The target was a helix-turn-helix transcriptional regulator from Limosilactobacillus fermentum, possibly just one domain of it.

Target sequence: MKFPQVGLFIRAQRRQRGWTQQELANRAGVTQPMVARIENGDNTRLTTLSRIAAAFDKKINITFTDTDPGGPS

Starting antibody Fv, numbered sequentially along each chain: VH: QVQLVQSGAEVKKPGASVKVSCKASGYTFIYYGINWVRQATGQGLEWMGGMFPETGRTGYAQKFQGRVTMTTNTAISTAYMELSSLRSEDTAVYYCVRGYGAPEGRPRWILDAPWGQGTLVTVSS VL: QSVLTQPPSASGTPGQRVTISCSGSSSNIGGNTVSWYQQLPGTAPKLLIYSNNLRSSGVPDRFSGSKSGTSASLAIGGLQSEDEADYYCAAVDDSLGGAPVFGGGTRLTVL

Structure prediction before any mutation:
């Protein structure tokens, strides 16, 4: 399963800072090939995303929403 | 703002132990490493060791192996460095430093910012 | 005896450009990024440069870093009296279990 929106966001945040993929990898405590896969939309652990978010001075917020057709929410 | 605030100066006798605290604020504590670097008066910087709070990984410089223990209390975002069997040559300013690197796998201890304000430990008889 | 070698001193006059060298080996600078710290008298070190050539937040663009092979250089253009400080290079050393190593420091005097 791919997550292209997450990958594009991470790439944009990295590029905004002038960081190489290796610099983000160092800051997030992962490998450069892992950063490349995540930026290309590959699946990853929530802990890895949390480390990446921390490297950007950000936090992850995850919300589950109800499925339709149960009515308005 | 990202900040590290250390405990106050200590005066110790040879053979005693000292435990210096470092309270972090302004960032997610468990996703960065905490390192300890010391500097004797008029001397250069010397890395003592580090810890990644997320995994509990520690790494100590060979010179301090067996005398230093680095711990954290993640509930209060605080790191500790304890140095035992103190000698006069341990008189120095001790800094905590936020870092990053590899919390798992092959260790890497990359120093970053901020540095704490420093804690003077004086060892004299 | 630091693992990384820096000149023990450097000097310049206001407005000049000064460079500070940092020499290492393949196990540290050759394979890992270089950082530079400024230490004003009586204060904690302050990060100036990380990842070889990126400036830390709030650091003026007259500070620049570079790396070539197993050596690195810090350049300070438009030298000012407040630049008088000790400067340290640092890098991870793979032969020491990924520990950071420092240069011996360079004391910069502004004449």
């Amino acid at each position: 399963m791919k997550f292209p929106q997450v990958g594009l966001f991470i790439r944009a945040q990295r590029r905004q800072r002038g960081w190489t993929q290796q610099e983000l990898a160092n800051r997030a405590g992962v490998t450069q090939p892992m950063v490349a896969r995540i930026e290309n939309g590959d699946n990853t652990r929530l802990t890895t995303l949390s480390r990446i978010a921390a490297a950007f001075d950000k936090k992850i917020n995850i919300t589950f929403t109800d499925t339709d057709p149960g009515g308005p929410s | 703002q990202v900040q590290l605030v250390q405990s106050g100066a200590e005066v110790k006798k040879p053979g005693a132990s000292v435990k210096v605290s470092c309270k972090a604020s302004g960032y997610t504590f468990i996703y960065y490493g905490i390192n300890w670097v010391r500097q004797a008066t008029g001397q250069g910087l010397e890395w003592m060791g580090g810890m990644f709070p997320e995994t509990g990984r520690t790494g100590y410089a060979q010179k301090f192996q067996g005398r230093v223990t680095m711990t954290t209390n993640t509930a209060i975002s605080t790191a500790y460095m304890e140095l035992s069997s103190l000698r006069s040559e341990d008189t120095a300013v001790y800094y905590c430093v936020r870092g990053y690197g590899a919390p798992e796998g092959r260790p890497r201890w990359i120093l970053d910012a901020p540095w704490g304000q420093g804690t003077l430990v004086t060892v004299s008889s | 005896q630091s693992v990384l070698t820096q000149p023990p001193s450097a000097s310049g006059t206001p407005g000049q450009r000064v460079t500070i060298s940092c020499s290492g080996s393949s196990s540290n600078i050759g394979g890992n990024t270089v950082s530079w710290y400024q230490q004003l008298p009586g204060t904690a070190p302050k990060l100036l440069i990380y990842s070889n050539n990126l400036r830390s937040s709030g650091v003026p663009d007259r500070f620049s870093g570079s790396k070539s092979g197993t050596s690195a250089s810090l350049a300070i253009g438009g030298l000012q009296s407040e630049d008088e400080a000790d400067y340290y290079c640092a890098a991870v050393d793979d032969s020491l279990g990924g520990a950071p190593v420092f240069g011996g420091g360079t004391r910069l005097t502004v004449l």

Nothing was measured in the lab, so every structure and outcome is a computed prediction.

The first round combined heavy I34M + light G31S, at CDR-H1 and CDR-L1 positions with no steady target contact. The pair improved predicted binding and gave the new parent sequence. Neither new residue held a contact either, so any benefit was presumably indirect.

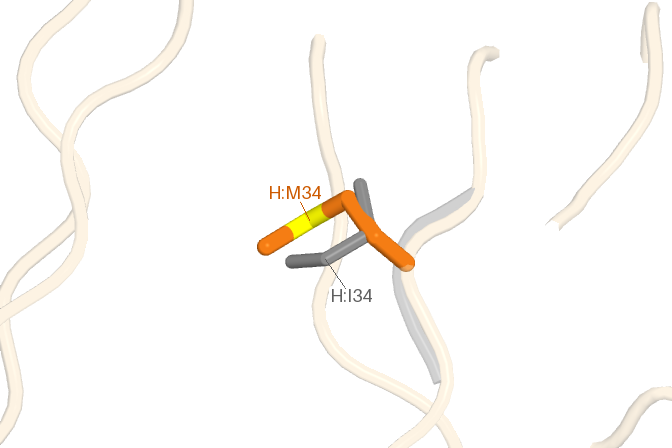
Heavy I34M, with no target residue near enough to draw; close-ups show old side chains in gray, new ones in orange and target residues in blue. These views use one predicted model apiece and draw its polar contacts as dashes; the description keeps to bonds found in a majority of the models.

Next came heavy E54D + light S51H. Heavy E54 (CDR-H2) had formed a salt bridge with target R51, and light S51 (CDR-L2) a hydrogen bond with target E23. With both replacements in place, the model fell far short of the parent sequence. It had no reliable pose; aspartate's shorter reach or histidine's bulk could have been responsible.

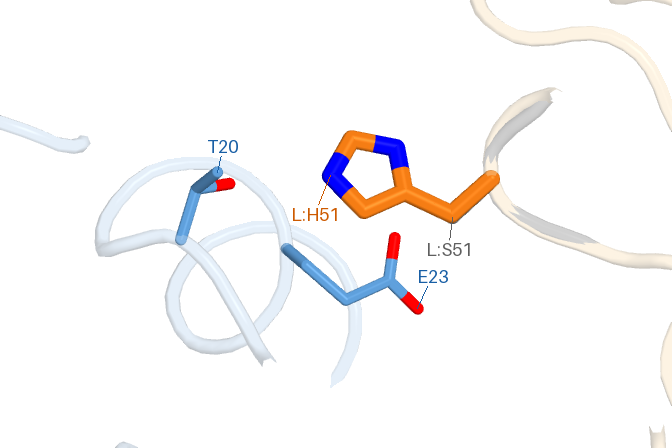
Light S51H, overlaid on the earlier pose, with target T20 and E23.

Light Y50I replaced a framework tyrosine that hydrogen-bonded to and packed against target W19. The predicted outcome was a large loss, with no dependable placement on the target. Isoleucine lacks both the ring and the hydroxyl, and either might have mattered.

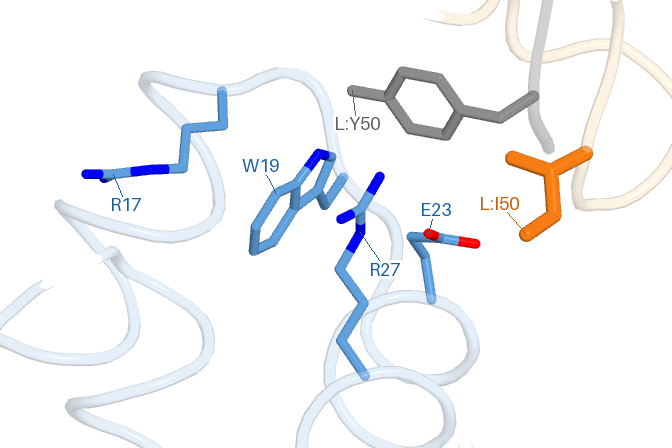
Light Y50I with target R17, W19, E23 and R27.

Heavy Y31R + light S51R changed a CDR-H1 tyrosine lying against target S50, R51 and A54, along with the serine bonded to target E23. Modelled binding trailed far behind the parent sequence, and the pose was uncertain. Added positive charge may have suited this arginine-rich surface poorly, though the two effects could not be separated.

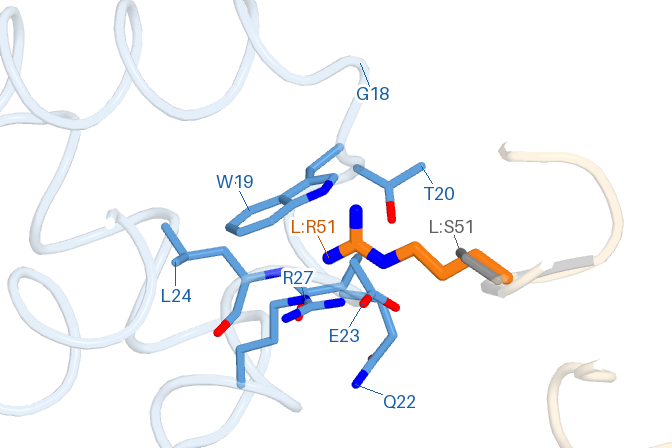
Light S51R, overlaid on the earlier pose, with target G18, W19, T20, Q22, E23, L24 and R27.

Heavy E54L + light Y50F altered the partners of target R51 and W19. Predicted affinity fell sharply, and no trustworthy complex emerged. Leucine cannot form a salt bridge and phenylalanine has no hydroxyl, so either missing polar group could explain the drop.

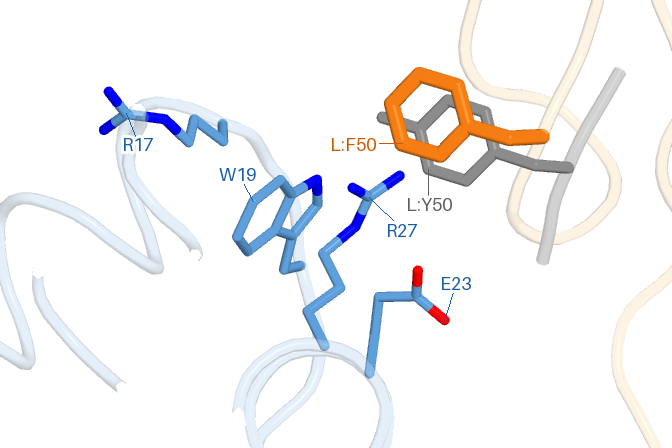
Light Y50F with target R17, W19, E23 and R27.

Heavy G101E added a side chain to a CDR-H3 glycine that shared a backbone-to-backbone hydrogen bond with target N26. Engagement was predicted to be severely impaired, with no settled pose. The close backbone approach may have left little room for glutamate, or needed glycine's flexibility.

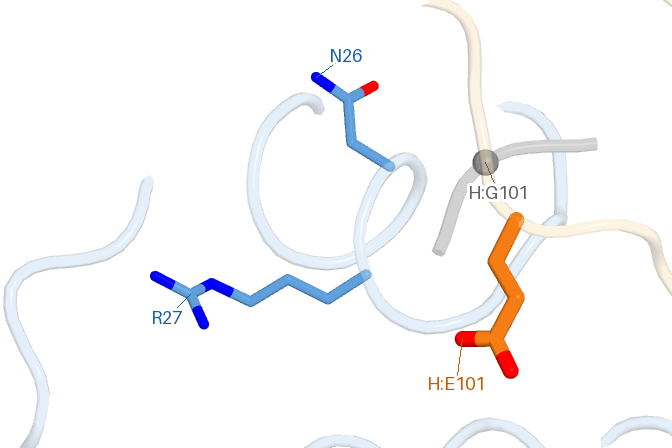
Heavy G101E with target N26 and R27.

The following round considered heavy T28Y, in CDR-H1, where threonine only grazed target K59. It worsened predicted binding. The tyrosine packed against that lysine, but heavy Y31 stopped packing on target R51, suggesting that a peripheral contact came at the expense of a more useful one.

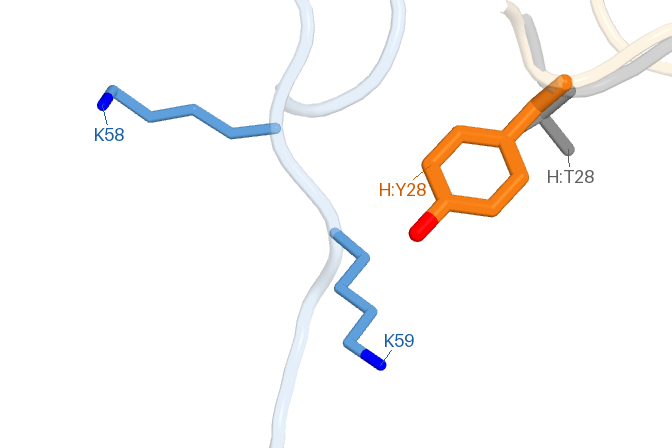
Heavy T28Y with target K58 and K59.

In heavy Y32L + light L54I, the CDR-H1 tyrosine had packed on target A54 and hydrogen-bonded to its backbone, while the CDR-L2 leucine brushed target R17, G18 and W19. The variant underperformed the parent sequence in the model. Light I54 made the same faint contacts, but heavy L32 merely skimmed target R27 and A54. Elsewhere, heavy R98 gained a salt bridge to target D57, light Y50 packed on target R27, and heavy I110 lost its packing on target N26. The missing bond to A54 was a plausible cause.

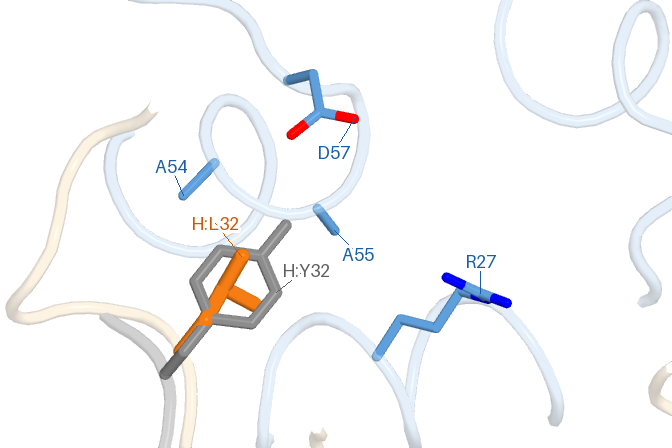
Heavy Y32L with target R27, A54, A55 and D57.

Heavy Y31S + heavy Y100F changed the tyrosine covering target S50, R51 and A54, and a CDR-H3 tyrosine that hydrogen-bonded to target E23 while resting on N26 and R27. The computed result was a loss, without a credible pose. Removing the first ring or the second hydroxyl could each have weakened the fit.

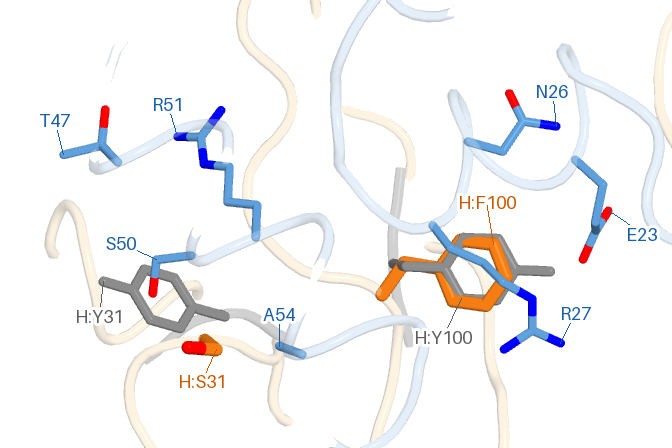
Heavy Y100F and Y31S with target E23, N26, R27, T47, S50, R51 and A54.

Light S51N changed only the serine bonded to target E23. Predicted binding trailed that of the parent sequence, and the binder could not be placed reliably. Asparagine can donate hydrogen bonds, so size or geometry was the likelier problem, consistent with the bulkier histidine and arginine variants.

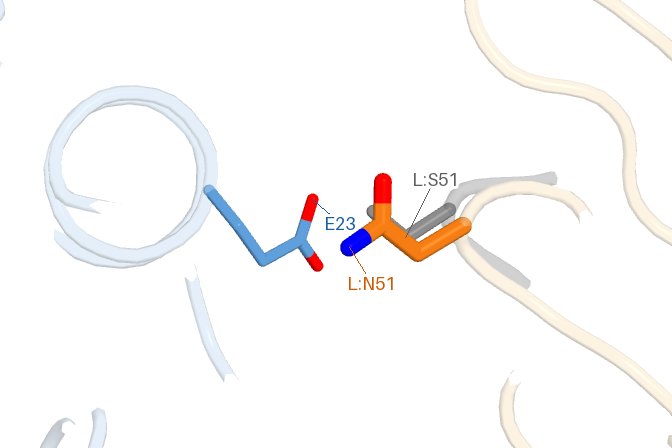
Light S51N with target E23.

Heavy Y100S + heavy G101S altered the neighbors that together held target E23, N26 and R27. Modelled affinity dropped steeply, leaving the pose unresolved. Serine could hardly supply tyrosine's reach and packing surface, although the glycine replacement may also have contributed.

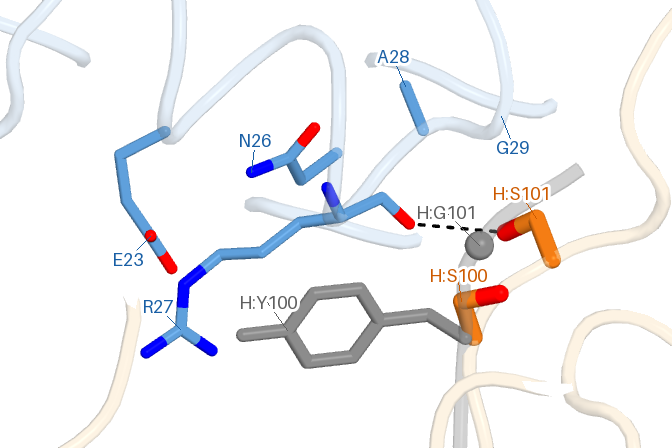
Heavy Y100S and G101S with target E23, N26, R27, A28 and G29.

Heavy G101Y returned to the glycine bonded to the backbone of target N26. Engagement was expected to be greatly impaired, and no convincing pose was found. Since an aromatic and an acidic side chain had both fared badly, crowding or loop strain seemed likelier than a charge effect.

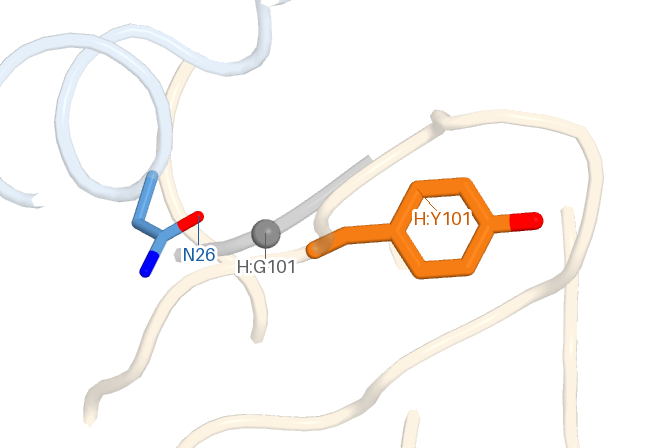
Heavy G101Y with target N26.

Another round took up heavy E104D + light Y50D. In the parent sequence, the CDR-H3 glutamate formed a salt bridge with target R45, and the tyrosine bonded to and packed on target W19. The pair worsened predicted binding and left the placement in doubt. Both side chains became shorter and may have fallen short of their partners.

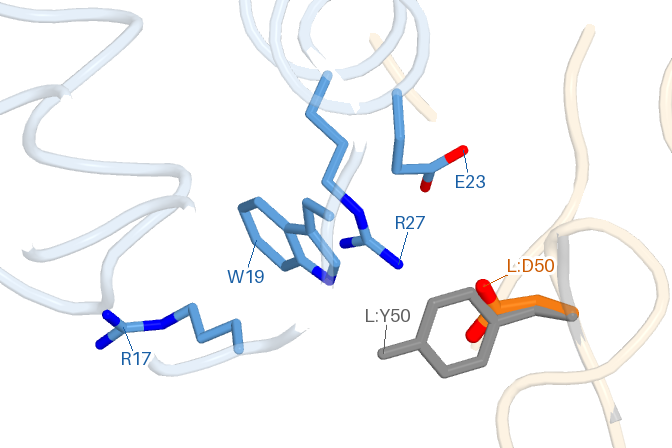
Light Y50D, overlaid on the earlier pose, with target R17, W19, E23 and R27.

Heavy T55N + heavy P107L changed CDR-H2 and CDR-H3 residues that made no lasting target contact. The variant was predicted to outbind the parent sequence by a wide margin and took its place. Neither new residue held a contact, but heavy Y100 gained packing on target E23, heavy G101 moved its backbone bond from target N26 to R27, and heavy P103 lost its packing on target G29. Removing a proline may have let CDR-H3 settle differently, but neither replacement was tested alone.

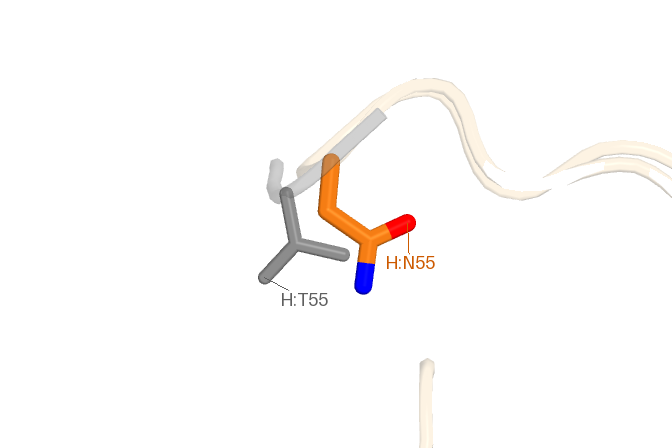
Heavy T55N, with no target residue near enough to draw.

Heavy G101S + light L54I changed the glycine now bonded to target R27 and the leucine grazing target G18 and W19. The predicted outcome was a loss. Heavy S101 kept the backbone bond, added another to the backbone of target R27 and packed on A28, while light I54 stayed marginal. Heavy E104 gained a backbone bond to target G29, and light Y50 and S51 gained packing on target W19 and E23, respectively. These added contacts did not explain the decline; loop strain was one possibility.

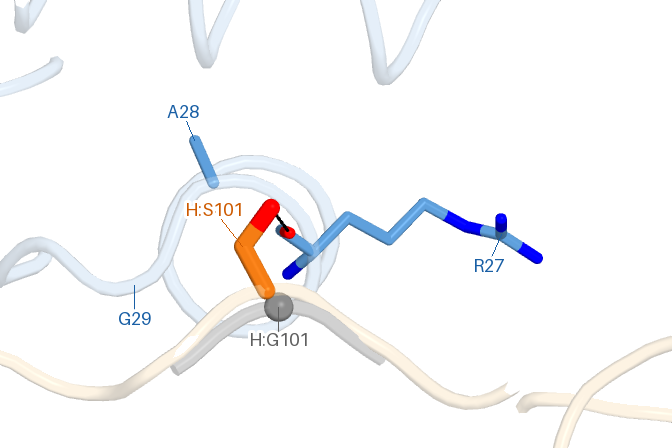
Heavy G101S with target R27, A28 and G29.

In heavy Y100T + heavy P103N, the tyrosine had hydrogen-bonded to target E23 and R27 and packed on both and on N26; the CDR-H3 proline just reached target G29. Computed binding lagged far behind the parent sequence, with no reliable pose. Threonine was probably too small to span those three residues, and losing the proline may have loosened the loop.

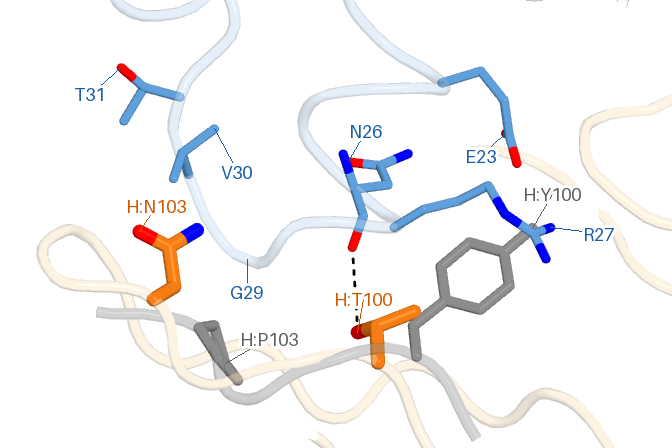
Heavy Y100T and P103N with target E23, N26, R27, G29, V30 and T31.

Heavy Y100H + light Y50K replaced that same tyrosine and the one hydrogen-bonded to target W19. Predicted affinity fell heavily, and the complex was poorly defined. Histidine may have lacked the reach, or lysine may have been repelled by nearby target R17 and R27.

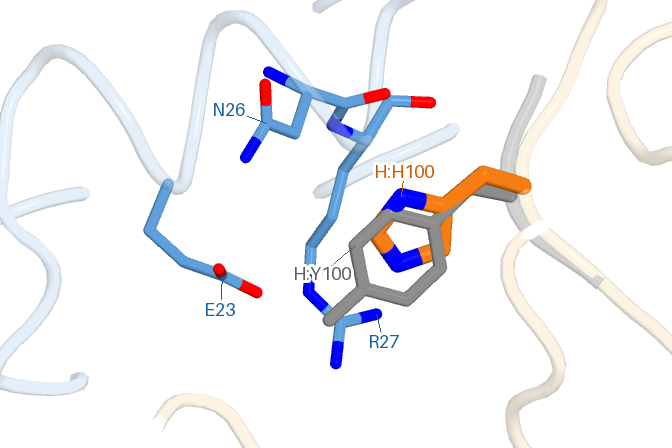
Heavy Y100H, overlaid on the earlier pose, with target E23, N26 and R27.

Heavy Y32H changed the tyrosine that packed on target A54 and bonded to its backbone. Engagement was predicted to be enhanced, and the replacement was kept. Histidine retained the hydrogen bond without the packing. Taken with the leucine variant, this suggested that the bond mattered more, though the contacts did not explain the gain itself.

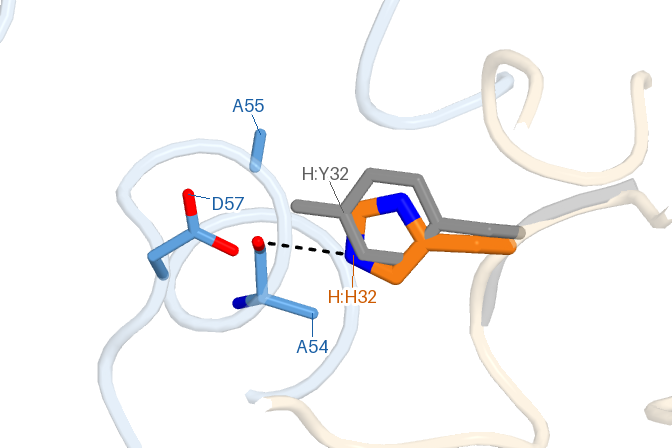
Heavy Y32H with target A54, A55 and D57.

The best design carried heavy Y32H + I34M + T55N + P107L and light G31S. It had a confidently modelled interface and far better predicted binding than the start.

Final sequence: VH: QVQLVQSGAEVKKPGASVKVSCKASGYTFIYHGMNWVRQATGQGLEWMGGMFPENGRTGYAQKFQGRVTMTTNTAISTAYMELSSLRSEDTAVYYCVRGYGAPEGRLRWILDAPWGQGTLVTVSS VL: QSVLTQPPSASGTPGQRVTISCSGSSSNIGSNTVSWYQQLPGTAPKLLIYSNNLRSSGVPDRFSGSKSGTSASLAIGGLQSEDEADYYCAAVDDSLGGAPVFGGGTRLTVL

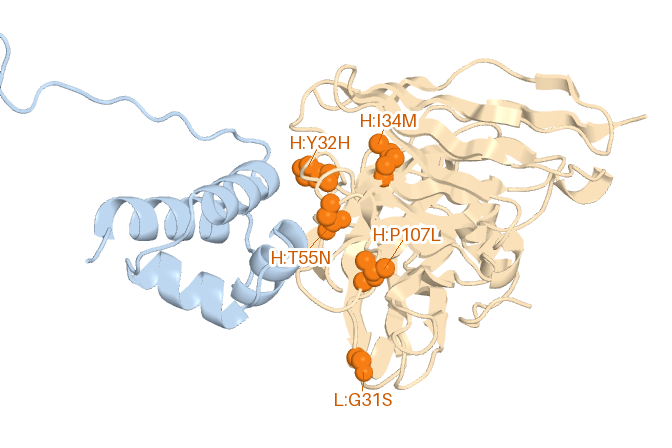
The final complex, with the target in pale blue, the binder in pale orange and the changed side chains as orange spheres.

Overall, the predictions favored a binder that held two helical patches of the target. Around target E23, N26 and R27, they favored tyrosine at heavy 100, glycine at heavy 101 and a small hydroxyl side chain at light 51, with light Y50 bonding to neighboring target W19. Around target S50, R51 and A54, they favored an aromatic ring at heavy 31 and a hydrogen-bond donor, preferably histidine, at heavy 32. The final model also paired heavy E54 and E104 with target R51, heavy D112 with target R27 and heavy R98 with target D57, and packed heavy I110 on target N26, though none of these was tested alone.

The predictions disfavored side chains at heavy 101, larger residues at light 51, tyrosine at heavy 28 and loss of the tyrosine at light 50. Variants that replaced heavy Y31 or Y100, or shortened or neutralized the contacting glutamates, also fared worse, always alongside a second replacement. Extra contacts did not ensure better predicted binding, and four of the five retained replacements lay at positions with no steady target contact.